Target, a BrnT family toxin from Gemmatimonadota: MAILPDYFPDLEGFQWDAGNQAKNWDGHQVASGEIEQSFFNRPVIVAADRKHSRVEARHYLLGRSNEGRELTITFTIRGRLIRPIMARPMSRRERREYAQRKAVEAEGT

Starting antibody Fv: VH: EVKLLESGPGLVQPSQTLSLTCTVSGFKLSSALISWVRQPPGKGLEWIAAINPVGEKEYNSALKSRLSINRDTSKSQVFLKMNSLQTEDTAIYFCTRSRLFLKENYWGPGTMVTVSS VL: DIQMTQSPPSLSASLGDKVTITCQASQDIFGNLAWYQQKPGKAPRQLIRYASMLILGTPSRFSGSGSGRDFSFSISNVASEDIASYYCLQKGNPPTFGAGTKLEIK

Predicted starting complex, target first:
């Protein structure tokens, strides 16, 4: 049910280094800028990534770039910063969930 | 009403330890990220330290060996400790809460610390 | 650490002018930049988050732009209440401020 984790409002930015900066471009043609944009464009759906949360809490986000590209982003939080781990286009199921959320927000305006 | 208020000793001598407190109200400290920023007289702003909602800490690289940030969420207080004070540590010290995903940002009024023999 | 080079260190403007302040980062910070205003004798106040997004209460005559390494902050229709020092802050690890720009009205 949760849309955004309680800790999101106080995060301050994004963490990039050699370990995460190029791989989303190489694997899925997703630029770091598109990943960052997806956290600011409504709607945003966030949930726990239970498969990958054994050692460090992981989350995923359904969002869109400024150009409308619908992305699934896996990330963790390091201190003040969001650390993106993986980004890819949404699956068919994810796009349906995201579309339902867009419809709800448009009607509730 | 959201408030942050710094308190500290005012005047301290070189080599002593600075202890500052940021007292907050209007929000839960257990859900907030609090940072410290200082400003020497007539000079620019310098980021010093932060503590996040789960208690993780970050420090200015040049000052790290002398700094300690802690909090007591039940008292709504964040503490900054700086060892081995020098005259160059004379500054106004501010605590602040920055919120990337919301339009709100809060600063305390600052507390002046003068390091002088 | 990431160095922020802010220009100019001071500037003087007439009421109604448009002024522009720049910050350049020593490495790519994408959009992780904020802009602050500090009026004489007061605490800083954040005006802009994430390079271009206004904070609540920031007049629309303030704007920010840029990404990567090069960022600009502009005030259109400068007013007497805009007398202040302005700072950029990159929000990476660790955060670092630019040196500031003092705006005076002539």
């Amino acid at each position: 049910m949760a849309i955004l984790p309680d800790y999101f409002p106080d995060l301050e930015g994004f963490q990039w280094d050699a370990g995460n900066q190029a791989k989303n471009w190489d694997g899925h043609q997703v630029a770091s800028g598109e990943i960052e944009q997806s956290f600011f464009n409504r709607p945003v759906i966030v949930a726990a990534d239970r498969k990958h949360s054994r050692v460090e809490a992981r989350h995923y986000l359904l969002g869109r770039s400024n150009e409308g590209r619908e992305l699934t982003i896996t990330f963790t939080i390091r201190g003040r910063l969001i650390r993106p781990i993986m980004a890819r286009p949404m699956s068919r199921r994810e796009r349906r969930e995201y579309a339902q959320r867009k419809a709800v927000e448009a009607e509730g305006t | 009403e959201v408030k942050l208020l710094e308190s500290g000793p005012g005047l301290v001598q070189p080599s002593q330890t600075l202890s500052l407190t940021c007292t907050v109200s209007g929000f839960k400290l257990s859900s907030a990220l609090i940072s410290w920023v200082r400003q020497p007289p007539g000079k620019g702003l310098e980021w010093i330290a932060a503590i996040n909602p789960v208690g993780e800490k970050e420090y200015n690289s040049a000052l790290k060996s002398r700094l300690s940030i802690n909090r007591d969420t039940s008292k709504s207080q964040v503490f900054l400790k700086m060892n081995s004070l020098q005259t160059e540590d004379t500054a106004i010290y501010f605590c602040t809460r920055s919120r990337l995903f919301l339009k709100e940002n809060y600063w305390g009024p600052g507390t002046m610390v003068t390091v002088s023999s | 650490d990431i160095q922020m080079t802010q220009s100019p260190p001071s500037l003087s403007a007439s009421l109604g002018d448009k002024v522009t302040i720049t910050c350049q980062a020593s490495q790519d910070i994408f959009g992780n930049l904020a802009w602050y205003q500090q009026k004489p004798g007061k605490a800083p106040r954040q005006l802009i988050r994430y390079a271009s997004m206004l904070i609540l209460g920031t007049p629309s005559r303030f704007s920010g732009s840029g990404s990567g390494r090069d960022f600009s902050f502009s005030i259109s229709n400068v007013a007497s209440e805009d007398i202040a020092s302005y700072y950029c802050l990159q929000k990476g690890n660790p955060p670092t401020f630019g040196a500031g720009t003092k705006l005076e009205i002539k």

Antibody residues carry the prefix H: for the heavy chain or L: for the light chain, numbered sequentially along each chain. Residues without a prefix belong to the target.

The site centres on the stretch from Asp6 to Trp16, mostly loop with a helical turn at Phe8, Pro9 and Asp10. It also takes in Gln21, a helical surface bearing Ser32, Glu36, Phe39 and Phe40, and the Gly79–Arg80 loop with its flanking strands. In the starting complex, CDR-H3 lies along Phe8 to Glu12 and reaches Phe39 and Phe40, while CDR-H1 meets Asp10. CDR-H2 and CDR-L3 gather around Gly79 and Arg80, and CDR-L1 and CDR-L2 cover Phe14, Trp16 and the helical surface.

All structures and binding outcomes here are computational predictions, and none has been measured. Each variant is compared with the parent sequence, meaning the best design up to that point.

H:Ser98→Arg + H:Leu100→Pro, both in CDR-H3, is predicted to be deleterious. The serine rests against Glu12, and the arginine turns that contact into a salt bridge. The leucine touches Leu11, Glu12 and Phe40 and makes backbone hydrogen bonds with Pro9 and Leu11. Proline, which has no amide hydrogen to donate, loses those bonds and touches only Asp10 and Leu11. That loss may outweigh the salt bridge, but this variant cannot separate the two changes.

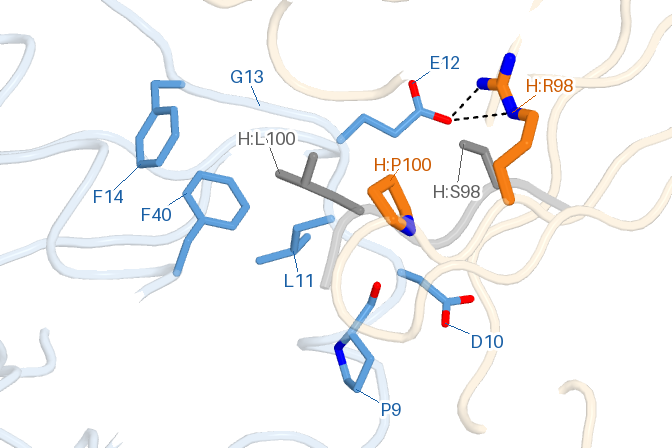
H:Ser98→Arg + H:Leu100→Pro near Pro9, Leu11, Glu12 and Phe40, with old side chains in gray, new ones in orange and target residues in blue. Each close-up shows one of several predicted models, with close polar atoms joined by dashes; the text goes by what most predictions agree on, which may be fewer bonds.

H:Arg97→Gly is expected to hurt badly. In the parent, this CDR-H3 arginine lies against Asp10 and forms a salt bridge with it. The variant yields no reliable model of the complex, so its contacts cannot be read. Glycine removes the charge and loosens the backbone, and either could undermine the loop's hold.

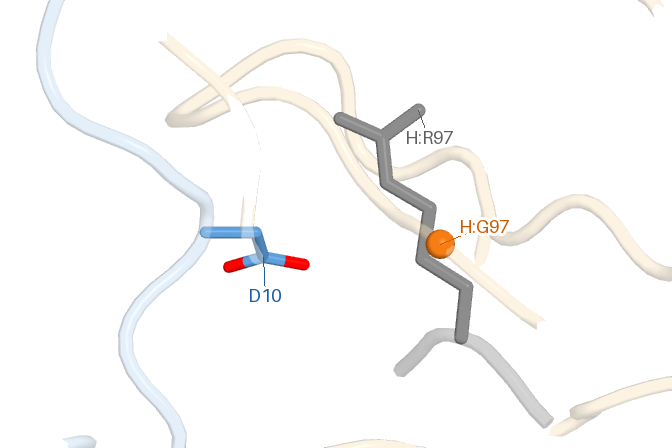
H:Arg97→Gly, shown with Asp10.

With H:Leu33→Arg in CDR-H1, the antibody is predicted to bind worse. Leucine sits against Arg80 while its backbone hydrogen-bonds to Asp10. Arginine gains salt bridges to Asp10 and Glu12 but brings a positive charge close to Arg80. The antibody shifts, H:Arg97 loses its salt bridge, and H:Asn52 and H:Glu56 lose their hydrogen bonds to Gly79. The new charge pairs seem to come at the expense of existing interactions.

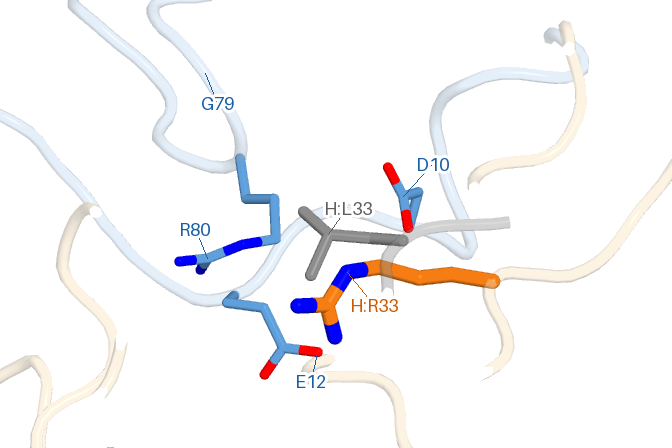
H:Leu33→Arg among Asp10, Glu12, Gly79 and Arg80.

For H:Glu58→His in CDR-H2, the predicted effect is negative. Glutamate forms a salt bridge with Arg80, whereas histidine simply rests against Gly79 and Arg80. A mostly uncharged ring is probably a poor substitute for a carboxylate beside this arginine.

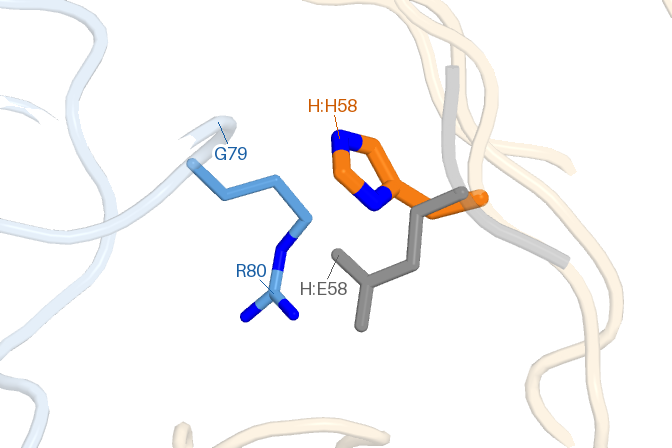
H:Glu58→His beside Gly79 and Arg80.

H:Phe101→Gln is predicted to be neutral. This CDR-H3 phenylalanine nestles among Phe8, Pro9, Phe39, Phe40 and Ile82, and glutamine leaves that hydrophobic cluster to touch Leu4. Hydrogen bonds also rearrange: H:Ser31 gains one to Asp10 and H:Ser98 to Glu12, while H:Glu56 and H:Leu100 lose theirs to Gly79 and Pro9. The gains may offset the losses, but the contacts do not clearly explain why the ring is dispensable.

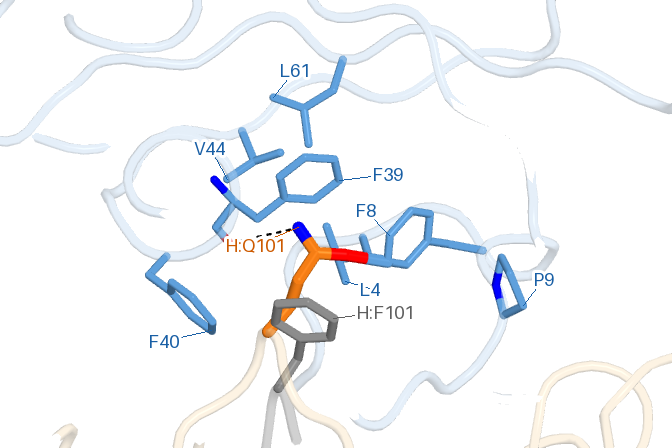
H:Phe101→Gln, shown with Leu4, Phe8, Pro9, Phe39 and Phe40.

Taken alone, H:Ser98→Arg is predicted to be strongly deleterious. The serine's contact with Glu12 gives way to a complex that cannot be modelled with confidence. The salt bridge seen alongside H:Pro100 is therefore no evidence that arginine suits this position in the parent loop.

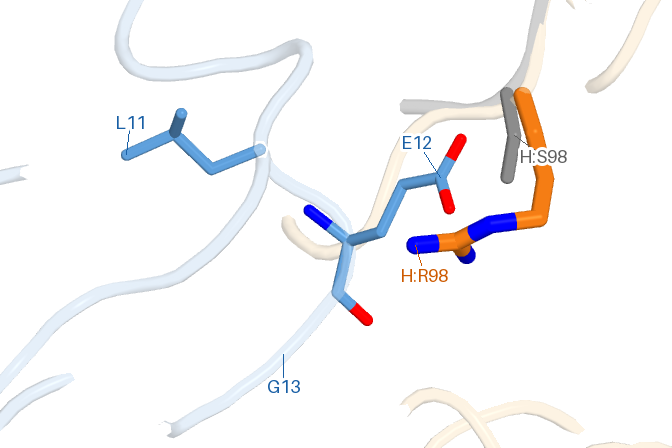
H:Ser98→Arg near Leu11, Glu12 and Gly13.

H:Ser98→Lys is expected to hurt. Where serine sits against Glu12, lysine only grazes Asp10 and Glu12 and forms no salt bridge. Together with the arginine variants, this suggests that a long cationic side chain fits poorly here despite the acids nearby.

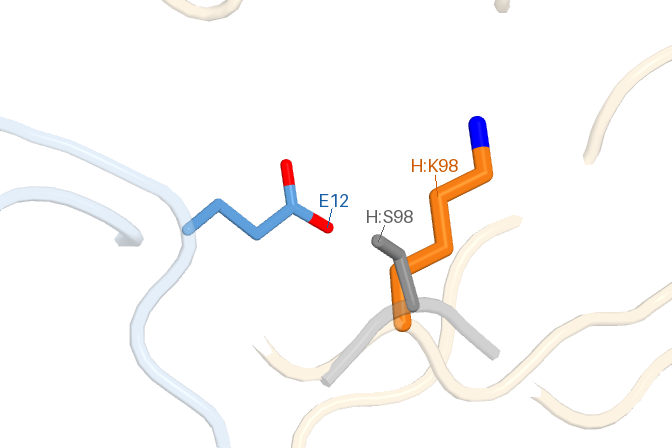
H:Ser98→Lys, shown with Glu12.

H:Leu100→Ile leaves predicted binding about the same. Isoleucine retains the contacts with Leu11, Glu12 and Phe40 and adds Phe14. Its backbone still hydrogen-bonds to Leu11, though no longer to Pro9. The position appears to tolerate a different shape when size and hydrophobicity are preserved.

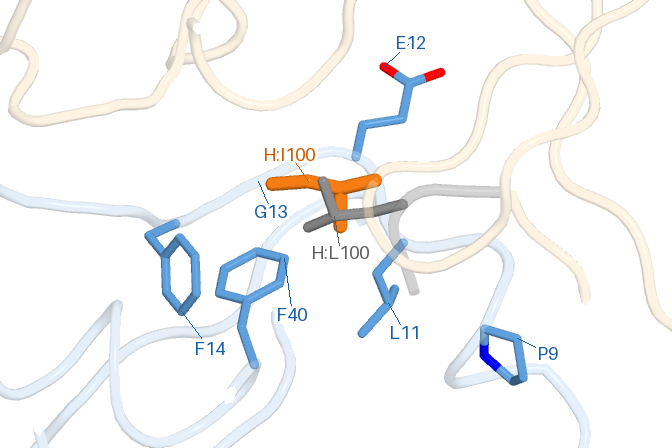
H:Leu100→Ile among Pro9, Leu11, Glu12, Phe14 and Phe40.

H:Leu102→Arg in CDR-H3 is predicted to be beneficial. Both side chains lie against Pro9. Elsewhere, H:Glu56 settles against Gly79, while L:Phe30 loses touch with Gln21 and L:Asn32 packs less closely with Phe14. These small shifts do not explain the gain. A positive charge might suit this acidic stretch of the target, but no new salt bridge appears. The parent sequence now carries H:Arg102.

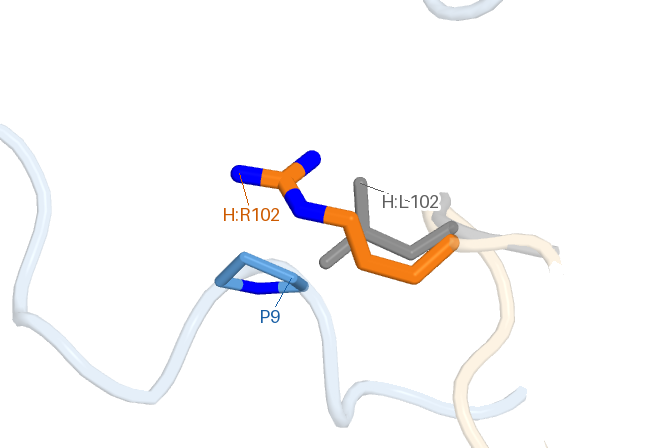
H:Leu102→Arg beside Pro9.

For H:Phe101→Trp, the predicted effect is strongly negative. Tryptophan keeps the contacts with the hydrophobic cluster and the backbone bond to Pro9, and it adds contact with Leu11 and a hydrogen bond to the Phe39 backbone. H:Glu56 loses its close fit against Gly79. The contacts give little warning of so large a penalty. Since the smaller glutamine is tolerated, the larger ring may be straining the fit.

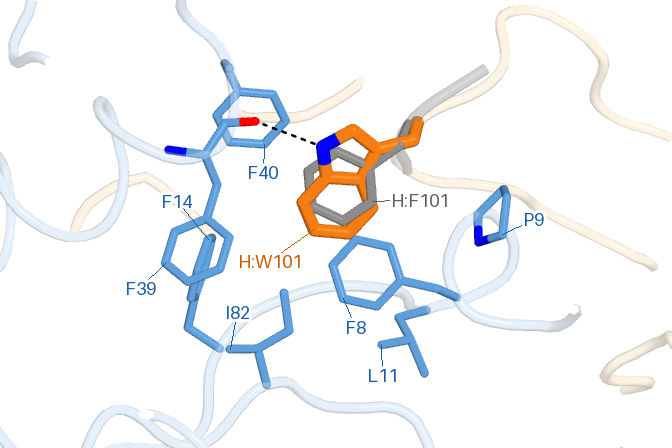
H:Phe101→Trp among Phe8, Pro9, Leu11, Phe39, Phe40 and Ile82.

L:Lys91→Thr in CDR-L3 is expected to help. In the current parent, lysine rests against Glu12 without the salt bridge it makes in the starting complex, and its backbone hydrogen-bonds to Arg80. Threonine keeps these contacts and adds a hydrogen bond to the Glu12 backbone. A short hydroxyl side chain plausibly makes better use of this spot than a long, flexible one. L:Thr91 joins H:Arg102 in the parent sequence.

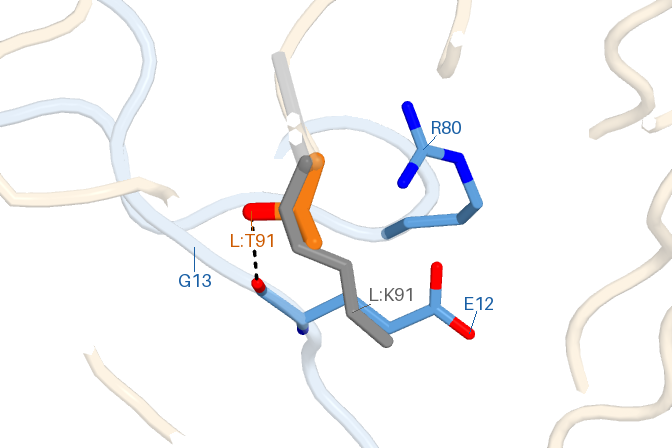
L:Lys91→Thr near Glu12, Gly13 and Arg80.

The variant H:Ser31→His, in CDR-H1, is predicted to bind worse. Serine touches Asp6 in this parent, and histidine keeps that contact while adding a hydrogen bond to the same residue. The contacts do not account for the decline, though a hydrogen bond at the edge of an interface often gains little over one to water.

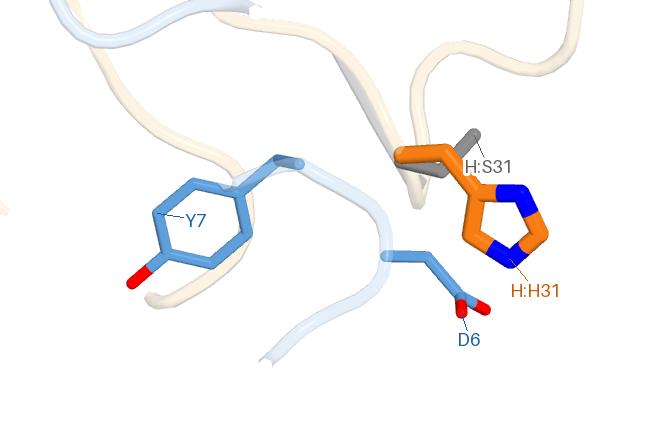
H:Ser31→His beside Asp6 and Tyr7.

H:Leu33→Asn is expected to hurt considerably. Leucine now lies against both Asp10 and Arg80. Asparagine keeps the Arg80 contact and the backbone bond to Asp10, but trades packing against Asp10 for a hydrogen bond to its backbone. H:Leu100 loses its bond to Pro9 and its contact with Leu11, and H:Glu56 eases away from Gly79. As with arginine, polar interactions here seem unable to replace leucine's nonpolar fit.

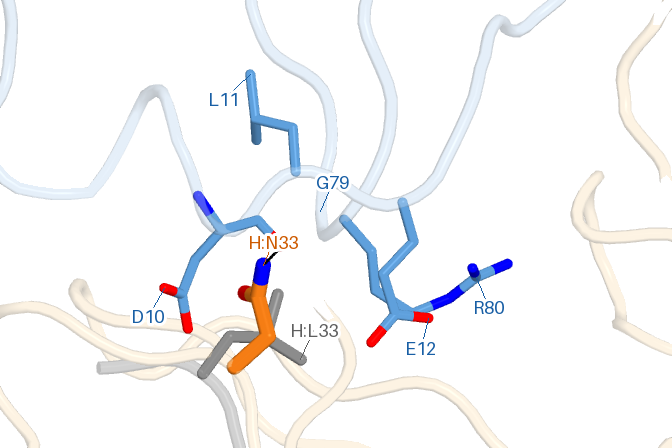
H:Leu33→Asn among Asp10, Leu11, Glu12, Gly79 and Arg80.

A large negative effect is predicted for H:Leu100→Arg. Arginine keeps the backbone bond to Pro9 and touches Glu12, without forming a salt bridge. It gives up leucine's contacts with Leu11 and Phe40 and the backbone bond to Leu11. H:Phe101 picks up Leu11 and Phe14, and L:Arg49 reaches Phe40, apparently without making up the difference. Set beside isoleucine, this points to a preference for a nonpolar side chain.

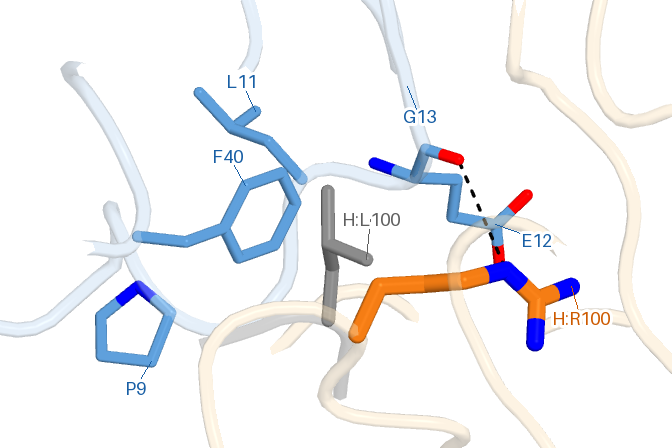
H:Leu100→Arg near Pro9, Leu11, Glu12 and Phe40.

With H:Asn52→Asp in CDR-H2, binding is predicted to be much worse. Asparagine hydrogen-bonds to the Gly79 backbone, whereas aspartate hardly reaches that residue. H:Glu56 also loses its hold on Gly79, although H:Ser98 gains a hydrogen bond to Glu12. Aspartate has nearly the same shape as asparagine but lacks its donor group, which probably matters here, and its charge may also repel H:Glu56.

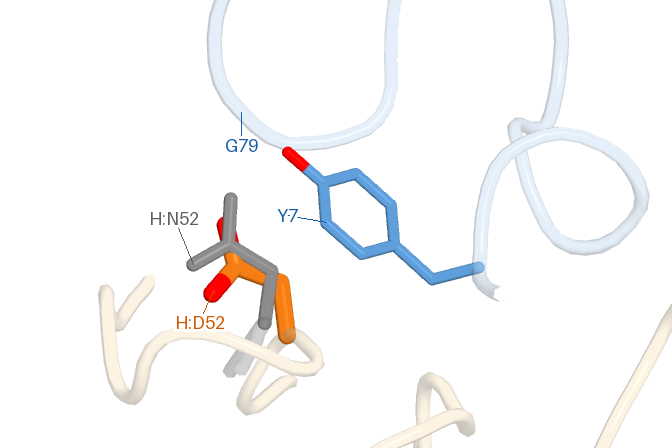
H:Asn52→Asp beside Tyr7 and Gly79.

H:Leu33→Gly is predicted to be highly deleterious. Glycine loses the Arg80 contact and the backbone bond to Asp10, keeping only a faint contact with that aspartate. Packing also loosens between H:Glu56 and Gly79, H:Leu100 and Leu11, and L:Thr91 and Glu12. Every replacement at this position disturbs contacts elsewhere, which suggests that the leucine helps seat the surrounding loops.

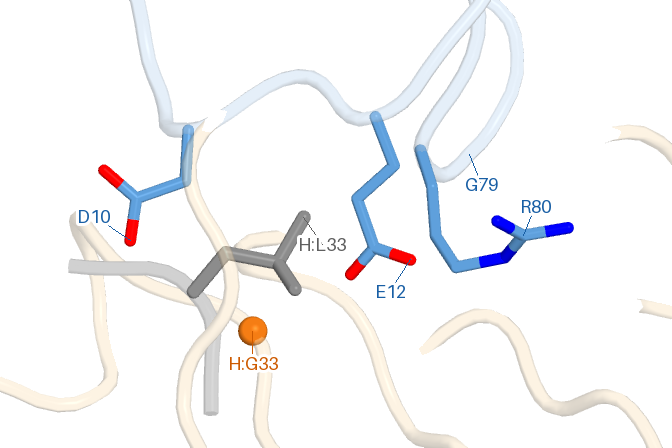
H:Leu33→Gly, shown with Asp10, Glu12, Gly79 and Arg80.

For H:Ala32→Ser + H:Leu100→Met, the predicted effect is positive. In CDR-H1, serine only brushes Tyr7 and Asp10, as alanine does. Methionine keeps leucine's contacts with Leu11, Glu12 and Phe40 and the backbone bond to Pro9, but not the bond to Leu11. Its flexible nonpolar chain may settle more comfortably, or the serine may subtly influence its own loop. The contacts reveal no clear gain, and neither change can be credited separately. Both are carried forward.

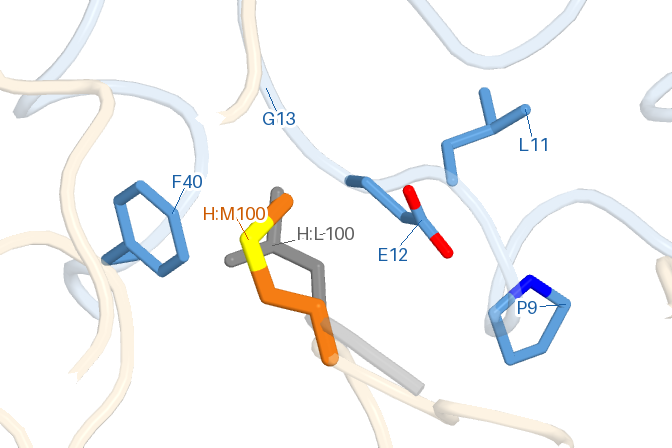
H:Leu100→Met among Pro9, Leu11, Glu12, Gly13 and Phe40.

The best design overall carries H:Ala32→Ser + H:Leu100→Met + H:Leu102→Arg + L:Lys91→Thr. Its interface is modelled with confidence, and it is predicted to bind far better than the starting antibody.

Final antibody Fv: VH: EVKLLESGPGLVQPSQTLSLTCTVSGFKLSSSLISWVRQPPGKGLEWIAAINPVGEKEYNSALKSRLSINRDTSKSQVFLKMNSLQTEDTAIYFCTRSRMFRKENYWGPGTMVTVSS VL: DIQMTQSPPSLSASLGDKVTITCQASQDIFGNLAWYQQKPGKAPRQLIRYASMLILGTPSRFSGSGSGRDFSFSISNVASEDIASYYCLQTGNPPTFGAGTKLEIK

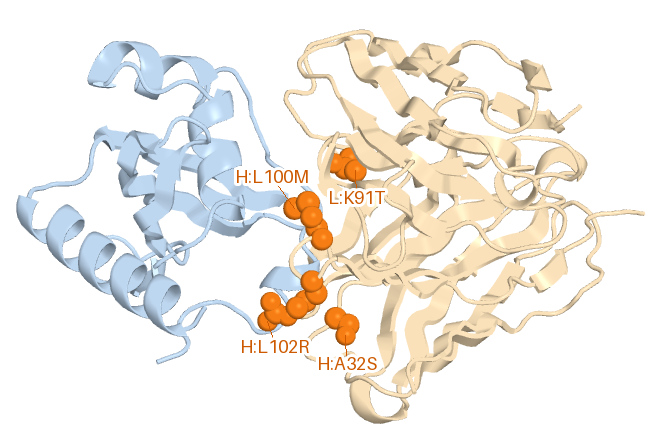
The whole final complex, with the target in pale blue, the antibody in pale orange and side chains that differ from the start as orange spheres.

Against this target, the predictions favor a binder that holds both the Pro9–Glu12 stretch and the Gly79–Arg80 loop. Asp10 is best met by H:Arg97, and Arg80 by the acidic H:Glu58. The Gly79 backbone calls for a neutral hydrogen-bond donor such as H:Asn52. Between Asp10 and Arg80, the nonpolar H:Leu33 is preferred to every replacement tried.

In CDR-H3, the predictions favor a medium-sized nonpolar side chain at H:100, against Leu11 and Phe40, with a backbone able to hydrogen-bond to the target. Leucine and isoleucine serve about equally, and methionine is favored in combination with H:Ser32. Arginine is preferred to leucine at H:102, serine to larger residues at H:31 and H:98, and threonine to lysine at L:91, where it reaches the Glu12 backbone. H:Arg99 at Asp10 and the light-chain aromatics L:Phe30 and L:Tyr50 remain in the interface, though their contributions are untested.

The predictions argue against long cationic side chains at H:33, H:98 and H:100, a negative charge at H:52, and stripping H:33 or H:97 down to glycine. At H:101 they tolerate phenylalanine or glutamine but disfavor tryptophan. Throughout, an added salt bridge or hydrogen bond is no guarantee of better predicted binding, and the favored changes leave the existing fit largely intact.